The starting design is an antibody Fv that sits across the helices and one strand of its target, a KTSC domain-containing protein from Gammaproteobacteria. Its VH loops cover a hydrophobic patch and pair with the strand, while both VH and VL reach acidic side chains on the helices.

Target sequence: MTSLISFNITKTFPMIVSGNSYTISFAENVDEFVIFVSNDSNGKQSKYHFDRDTASDFKHYHDEDLHNQVLEVIRSDIQNGIV

Starting design: VH: EVQLVESGGGLVQPGGSLRLSCAASGFIFRYFPMNWVRQAPGKGLEWVGEIKPLLLGSTTHYAESVKGRFTISRDDSKNSLYLQMNSLKTEDTAVYYCARGDAGLYLSGEDYDRTNPWGQGTTVTVSS VL: DIVMTQTPLSLSVTPGQPASISCKSSQSLVTPTGKNRLNWVLQKPGQSPQRLIYEASNRDSGVPDRFSGSGSGTDFTLKISRVEAEDVGVYYCMQYYSGTTFGQGTKLEIK

Predicted starting complex, target first:
């Protein structure tokens, strides 16, 4: 059994890292959140997953939205050539 | 393949200090919470503590039996986990394992890694 | 701290027969999304521990289907439908809802 086959996209916006353009999309299903990172120059896509319980724990302990921290991870991963 | 290798165990007198290391390879270390677990001779498993990745605030949590004496740290640039043990007691004698927790964040499009690897352990003996 | 209580602490089982291990927690392990933060871990003689079951009921890769986990909230069970010689060792339940706590362990032996 798969938990879910698709995600509902909730927000899309650009991100510029070291002069390179990326398209960021937030998406979710009942179990988890996903952030899609698409490199606009070559079309390669990466996906960052975190479950709702992790996001809830983070909000509880830090009073912050985990999406914002994951965006910082994405920016760093791009700068380090990982994504 | 994922590997965790502990080192730094040895013989130490009560009241002494020792620092354990865990070298990690085969996975993106900075995404994962890491744990220390110990096992005294002939006894069961006892959790020592956890360190969360930077993404989740780099917070540490400790078993009551070691609070104030043990400190967990990590160096993501070296893929290394550390356990600083101070004010050691004879009841701290154990095999110490590092173990990878389940990631709060993971990069997909590649295989999802939900495995729970453990190292082979390093032995600490606290004795006069 | 969440206390984990295992029963029995020792089992002696004839090969081919079933085994059942109970684990009770001092408080619920259920997350807001309905997941149980409970694992089953096996330590075979002379080896490092290895996880068998995560989130109460999901087998890890490579774990035979004769192992099954069940339960929710505070009451959990590990069942081995047909015990084999390779199953000997100490079985621990482990919560990771708040900190981490192991049960006392259940030693499984072949009679």
């Amino acid at each position: 059994m798969t938990s879910l086959i698709s995600f509902n996209i909730t927000k899309t916006f650009p991100m510029i890292v070291s002069g390179n353009s990326y398209t960021i999309s937030f998406a979710e299903n009942v179990d988890e959140f996903v952030i899609f990172v698409s490199n606009d120059s070559n079309g390669k896509q990466s996906k960052y997953h975190f479950d709702r319980d992790t996001a809830s724990d983070f909000k509880h302990y830090h009073d912050e939205d985990l999406h914002n921290q994951v965006l910082e991870v994405i920016r760093s991963d791009i700068q380090n050539g990982i994504v | 393949e994922v590997q965790l290798v502990e080192s730094g165990g040895g013989l130490v007198q009560p009241g002494g200090s020792l620092r354990l290391s865990c070298a990690a390879s085969g996975f993106i270390f900075r995404y994962f919470p890491m744990n220390w677990v110990r096992q005294a001779p002939g006894k069961g498993l006892e959790w020592v503590g956890e360190i969360k990745p930077l993404l989740l605030g780099s917070t540490t949590h400790y078993a009551e039996s070691v609070k104030g004496r043990f400190t967990i740290s990590r160096d993501d640039s070296k893929n290394s986990l550390y356990l600083q043990m101070n004010s050691l007691k004879t009841e701290d004698t154990a095999v110490y394992y590092c173990a990878r927790g389940d990631a709060g964040l993971y990069l997909s499009g590649e295989d999802y890694d939900r495995t729970n690897p453990w190292g082979q352990g390093t032995t600490v003996t606290v004795s006069s | 701290d969440i206390v984990m209580t295992q029963t029995p602490l020792s089992l002696s089982v004839t090969p081919g027969q079933p085994a059942s291990i109970s684990c009770k927690s001092s408080q619920s392990l259920v997350t807001p999304t309905g997941k149980n933060r409970l694992n089953w871990v096996l330590q075979k003689p002379g080896q490092s521990p290895q996880r068998l079951i995560y989130e109460a009921s999901n087998r890890d890769s490579g774990v035979p289907d004769r192992f099954s986990g069940s339960g929710s909230g505070t009451d959990f069970t590990l069942k081995i439908s047909r015990v084999e010689a390779e199953d000997v060792g100490v079985y621990y339940c482990m919560q990771y809802y708040s900190g981490t706590t192991f049960g006392q362990g259940t030693k499984l032996e072949i009679k």

Numbering runs sequentially along each chain. Binder residues carry a VH or VL prefix, and all others belong to the target. Every structure and binding effect described here is predicted by computation, and none has been measured. Each candidate makes one substitution in the parent sequence, the best design so far.

What does VL P32H do in CDR-L1? Predicted binding is unchanged. Proline only grazes target D53, whereas histidine hydrogen-bonds to it, and VH Y31 gains contact with V73. The added contacts bring no clear benefit, so the parent sequence stays.

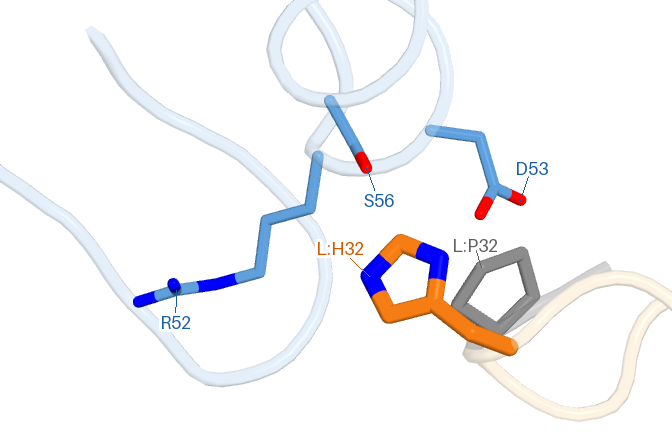
VL P32H is shown near target R52, D53 and S56, with the old side chain gray, the new one orange and target residues blue. Here and below, any dashes link polar atoms that lie close in one sampled model; the discussion ignores those that don't recur across predictions.

What if VH Y31F removes a hydroxyl from CDR-H1? Predicted affinity holds about level. Tyrosine's hydrogen bond to D77 disappears, leaving phenylalanine in light contact with Y48, V73 and D77. That bond appears dispensable, though tyrosine is retained.

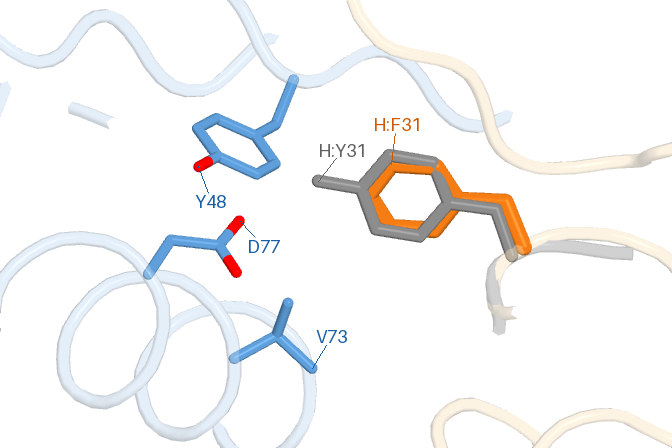
VH Y31F is shown with target Y48, V73 and D77.

How does VH Y112D fare in CDR-H3? Predicted binding is improved, and this candidate becomes the parent sequence. Neither residue touches the target steadily, but VH Y31 and VH L105 both gain packing against V73. The effect may be indirect, through how the loop settles.

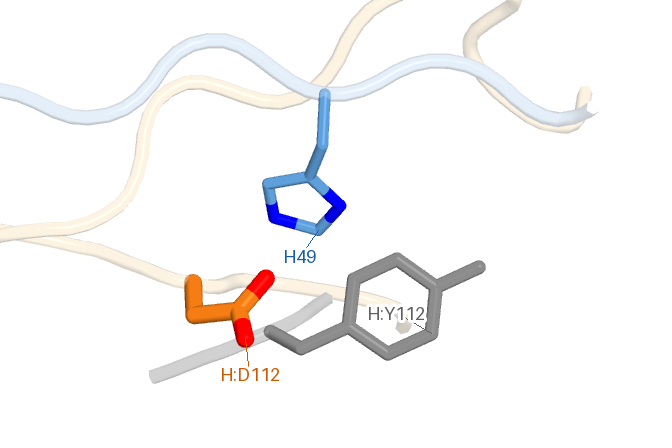
VH Y112D is shown with target H49.

Does adding a side chain to CDR-H2 with VH G57L matter? Predicted binding is essentially unchanged. Glycine scarcely reaches F58 and H62, while leucine rests against both, and VH L56 also meets F58. The extra packing may be offset by losing glycine's backbone freedom, and the substitution is not kept.

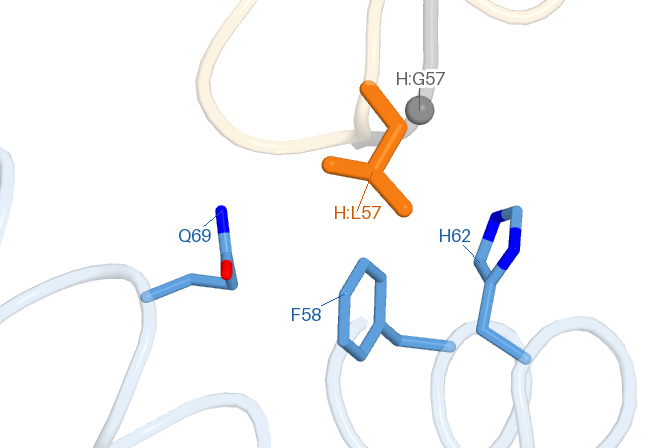
VH G57L is shown with target F58, H62 and Q69.

What follows from VH R30M in CDR-H1? Predicted affinity falls sharply. Arginine forms a salt bridge with D77, whereas uncharged methionine finds no lasting contact. Elsewhere, VH L56 leaves L66, VL T33 loses its backbone hydrogen bond to D53, and VL R37 switches from D57 to D53. The charge pair may help position the whole Fv.

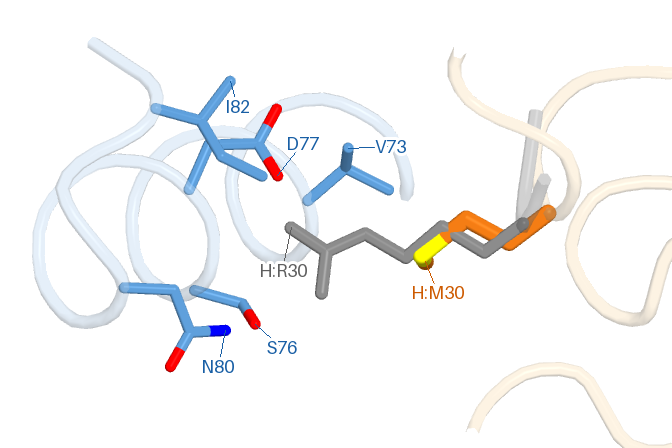
VH R30M is shown with target V73, D77 and nearby residues.

What happens when VL T33S trims a methyl group from CDR-L1? Predicted binding is reduced. Serine preserves the backbone and side-chain hydrogen bonds to D53 but lacks threonine's packing against it. Close fit seems to count even around a charged residue.

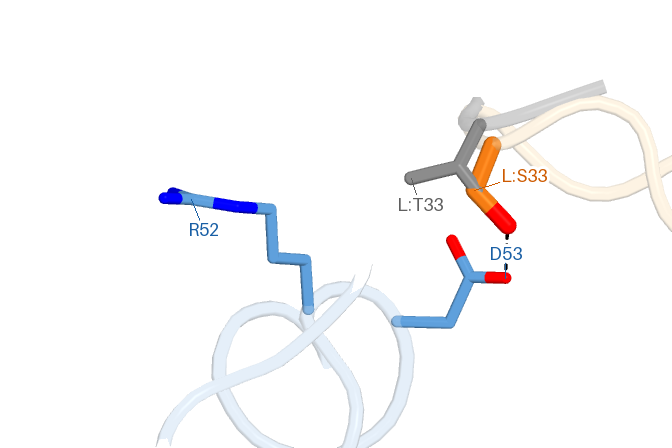
VL T33S is shown with target R52 and D53.

How does VH Y31I compare with the parent sequence? Predicted affinity falls. Tyrosine lies against V73 and hydrogen-bonds to D77, and isoleucine does neither. VH L54 gains a backbone hydrogen bond to Q69, but VH L55 loses L66, and VH L105 loses Y48 and V70. Since phenylalanine is tolerated in the earlier candidate, the aromatic ring is probably what matters.

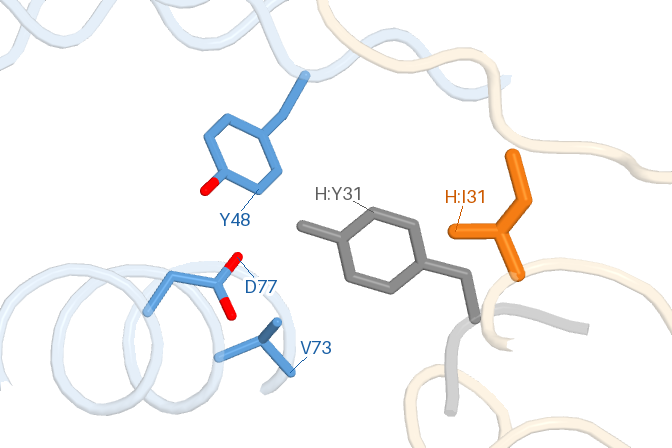
VH Y31I is shown with target Y48, V73 and D77.

What comes of VH L105M in CDR-H3? The candidate has reduced predicted binding. Both side chains nestle among Y48, F50, V70 and V73, so the contacts do not explain the difference. Flexible methionine may cost more to hold in place than branched leucine.

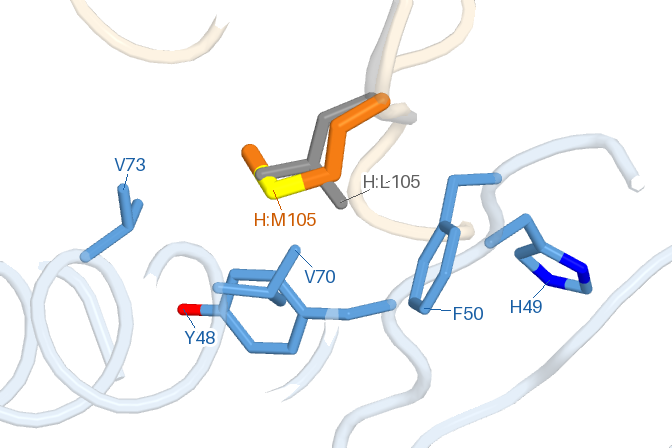
VH L105M is shown with target Y48, H49, F50, V70 and V73.

And VL T31S, in CDR-L1? Predicted affinity falls. Serine keeps threonine's hydrogen bond to D53 while giving up its packing there, and VH L55 loses contact with L66. As at VL T33, the methyl group appears useful.

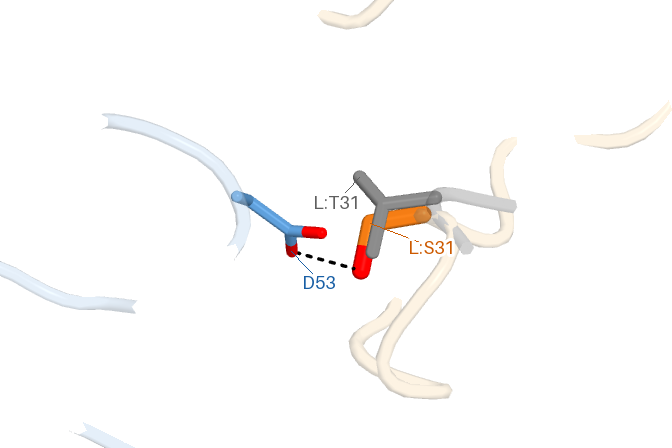
VL T31S is shown with target D53.

What does a short polar side chain do in VH R30T? Predicted binding is greatly reduced. The salt bridge to D77 vanishes, and threonine makes no stable contact in its place. With methionine faring similarly, the likely requirement is a positive charge with enough reach.

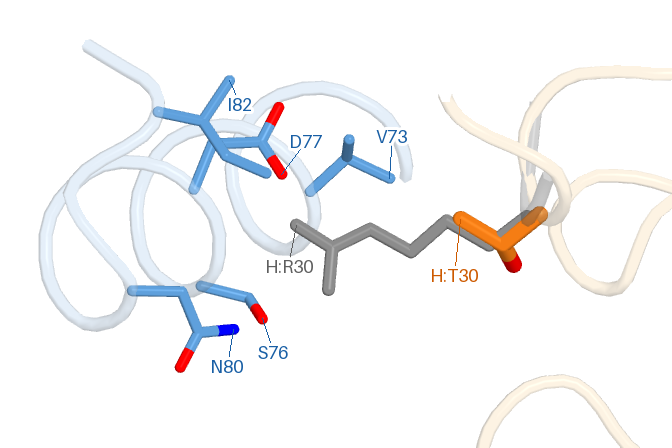
VH R30T is shown with target V73, D77 and nearby residues.

Where does VL P32N leave the design? Its predicted affinity falls. Proline skims D53, and asparagine skims D53 and S56, which explains little. Asparagine may surrender proline's rigidity without the compensating hydrogen bond that histidine makes.

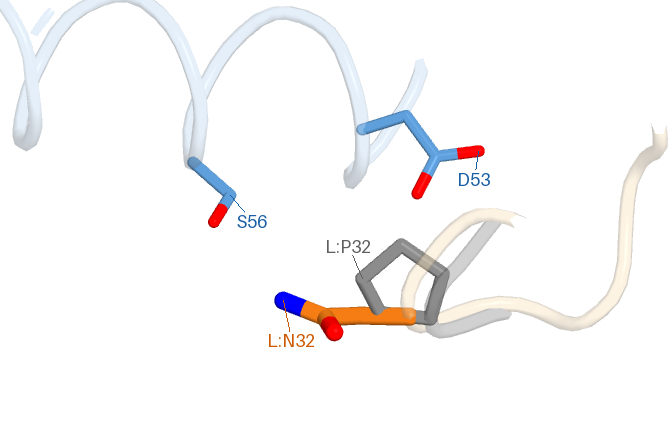
VL P32N is shown with target D53 and S56.

How does the interface respond to VL R37H in CDR-L1? Predicted binding is reduced. Arginine's salt bridge to D57 is lost, and histidine has no consistent partner. Shorter and mostly uncharged at neutral pH, it is probably a poor match for that aspartate.

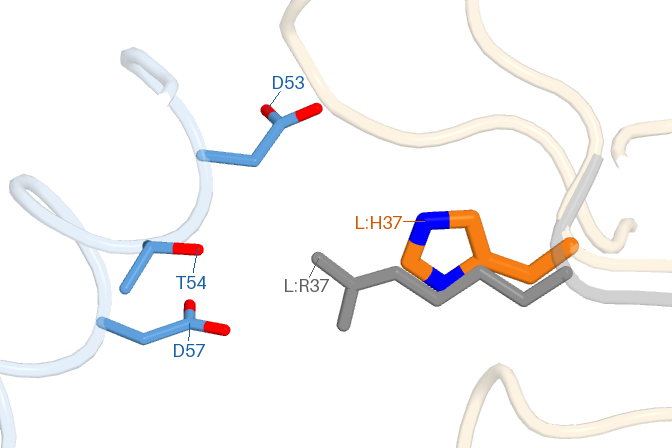
VL R37H is shown with target D53, T54 and D57.

What if VH L55F puts a ring into CDR-H2? Predicted affinity rises sharply, giving a new parent sequence. Leucine lies against L66, Q69, V70 and V73. Phenylalanine keeps all but V70, while VH Y31 loses its packing with V73. The contacts alone do not account for the gain, but a broad ring may cover this largely hydrophobic helix face better.

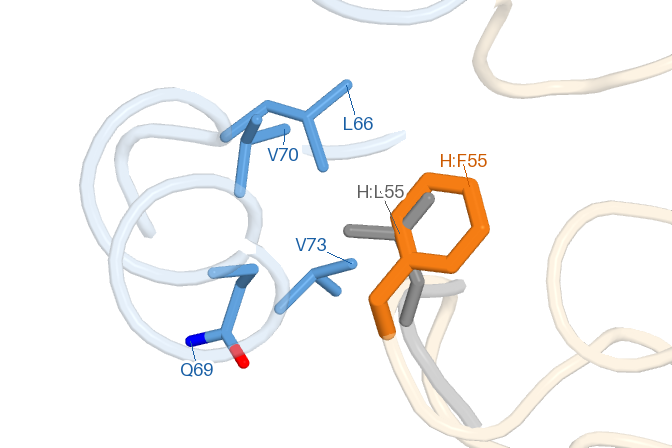
VH L55F is shown with target L66, Q69, V70 and V73.

What is the effect of VH A103G in CDR-H3? Predicted binding is improved, and the substitution is carried forward. Alanine has no steady contact, and glycine just brushes T54. Around it, VH Y31 regains V73, VH F55 picks up V70, and VH R114 forms a salt bridge with D51, although VH S108 loses its hydrogen bond to H49. Glycine may let the loop seat more closely.

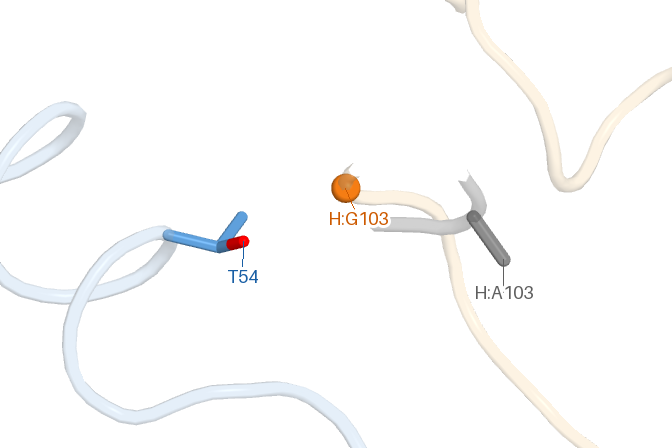
VH A103G is shown with target T54, with the old binder overlaid on the new pose.

Does the negative charge of VH T115E make a difference? Predicted affinity stays about the same. Neither threonine nor glutamate engages the target steadily from this CDR-H3 position, which may explain the tolerance. The parent sequence stands.

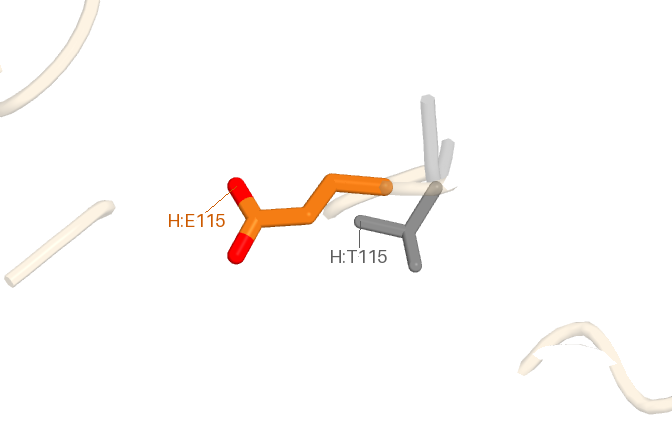
VH T115E is shown with no target residue close enough to draw.

What happens with VH F55R in CDR-H2? Predicted affinity falls steeply. Phenylalanine covers L66, V70 and V73, whereas arginine keeps only V73 and adds a backbone hydrogen bond to Q69. VH L56 also loses T54 and L66, and the bridge from VH R114 to D51 breaks. A charged group seems ill suited to this nonpolar patch, however acidic the target is elsewhere.

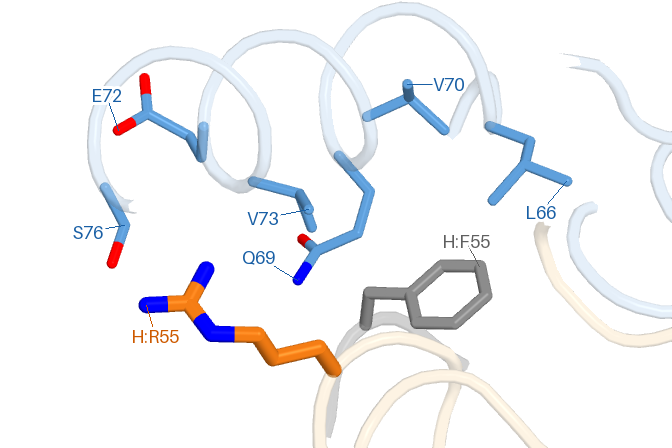
VH F55R is shown with target L66, Q69, V70, V73 and nearby residues.

The best design of the series combines VH Y112D, VH L55F and VH A103G. Its modelled interface is confident, and its predicted binding is greatly improved over the start.

Final design: VH: EVQLVESGGGLVQPGGSLRLSCAASGFIFRYFPMNWVRQAPGKGLEWVGEIKPLFLGSTTHYAESVKGRFTISRDDSKNSLYLQMNSLKTEDTAVYYCARGDGGLYLSGEDDDRTNPWGQGTTVTVSS VL: DIVMTQTPLSLSVTPGQPASISCKSSQSLVTPTGKNRLNWVLQKPGQSPQRLIYEASNRDSGVPDRFSGSGSGTDFTLKISRVEAEDVGVYYCMQYYSGTTFGQGTKLEIK

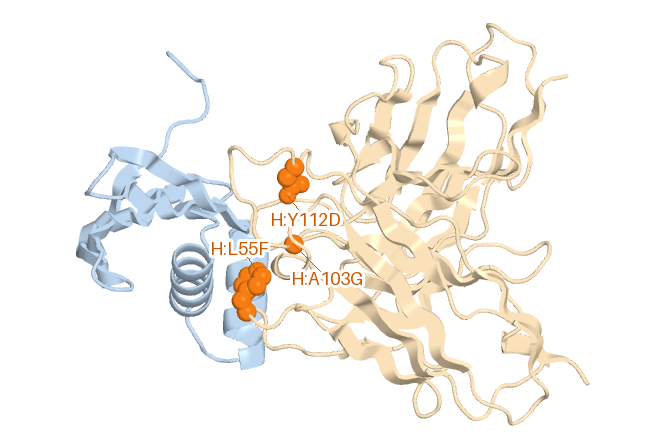
The final complex is shown with the target pale blue, the binder pale orange and the side chains that differ from the start as orange spheres.

For this target, the predictions favor a hydrophobic center flanked by partners for its aspartates. The center takes phenylalanine at VH 55 against L66, V70 and V73, leucine at VH 105 among Y48, F50, V70 and V73, and an aromatic ring at VH 31. Alongside it, VH Y106 and VH S108 pair backbone to backbone with H49 and K47, though no candidate tests them. The flanks favor arginine at VH 30 for D77, arginine at VL 37 for D57, and threonines at VL 31 and VL 33 for D53. Glycine at VH 103 and aspartate at VH 112 appear to help indirectly.

The predictions weigh most heavily against removing the charge at VH 30 or placing arginine at VH 55. They also disfavor isoleucine at VH 31, methionine at VH 105, asparagine at VL 32, histidine at VL 37, and serine in place of either threonine that holds D53.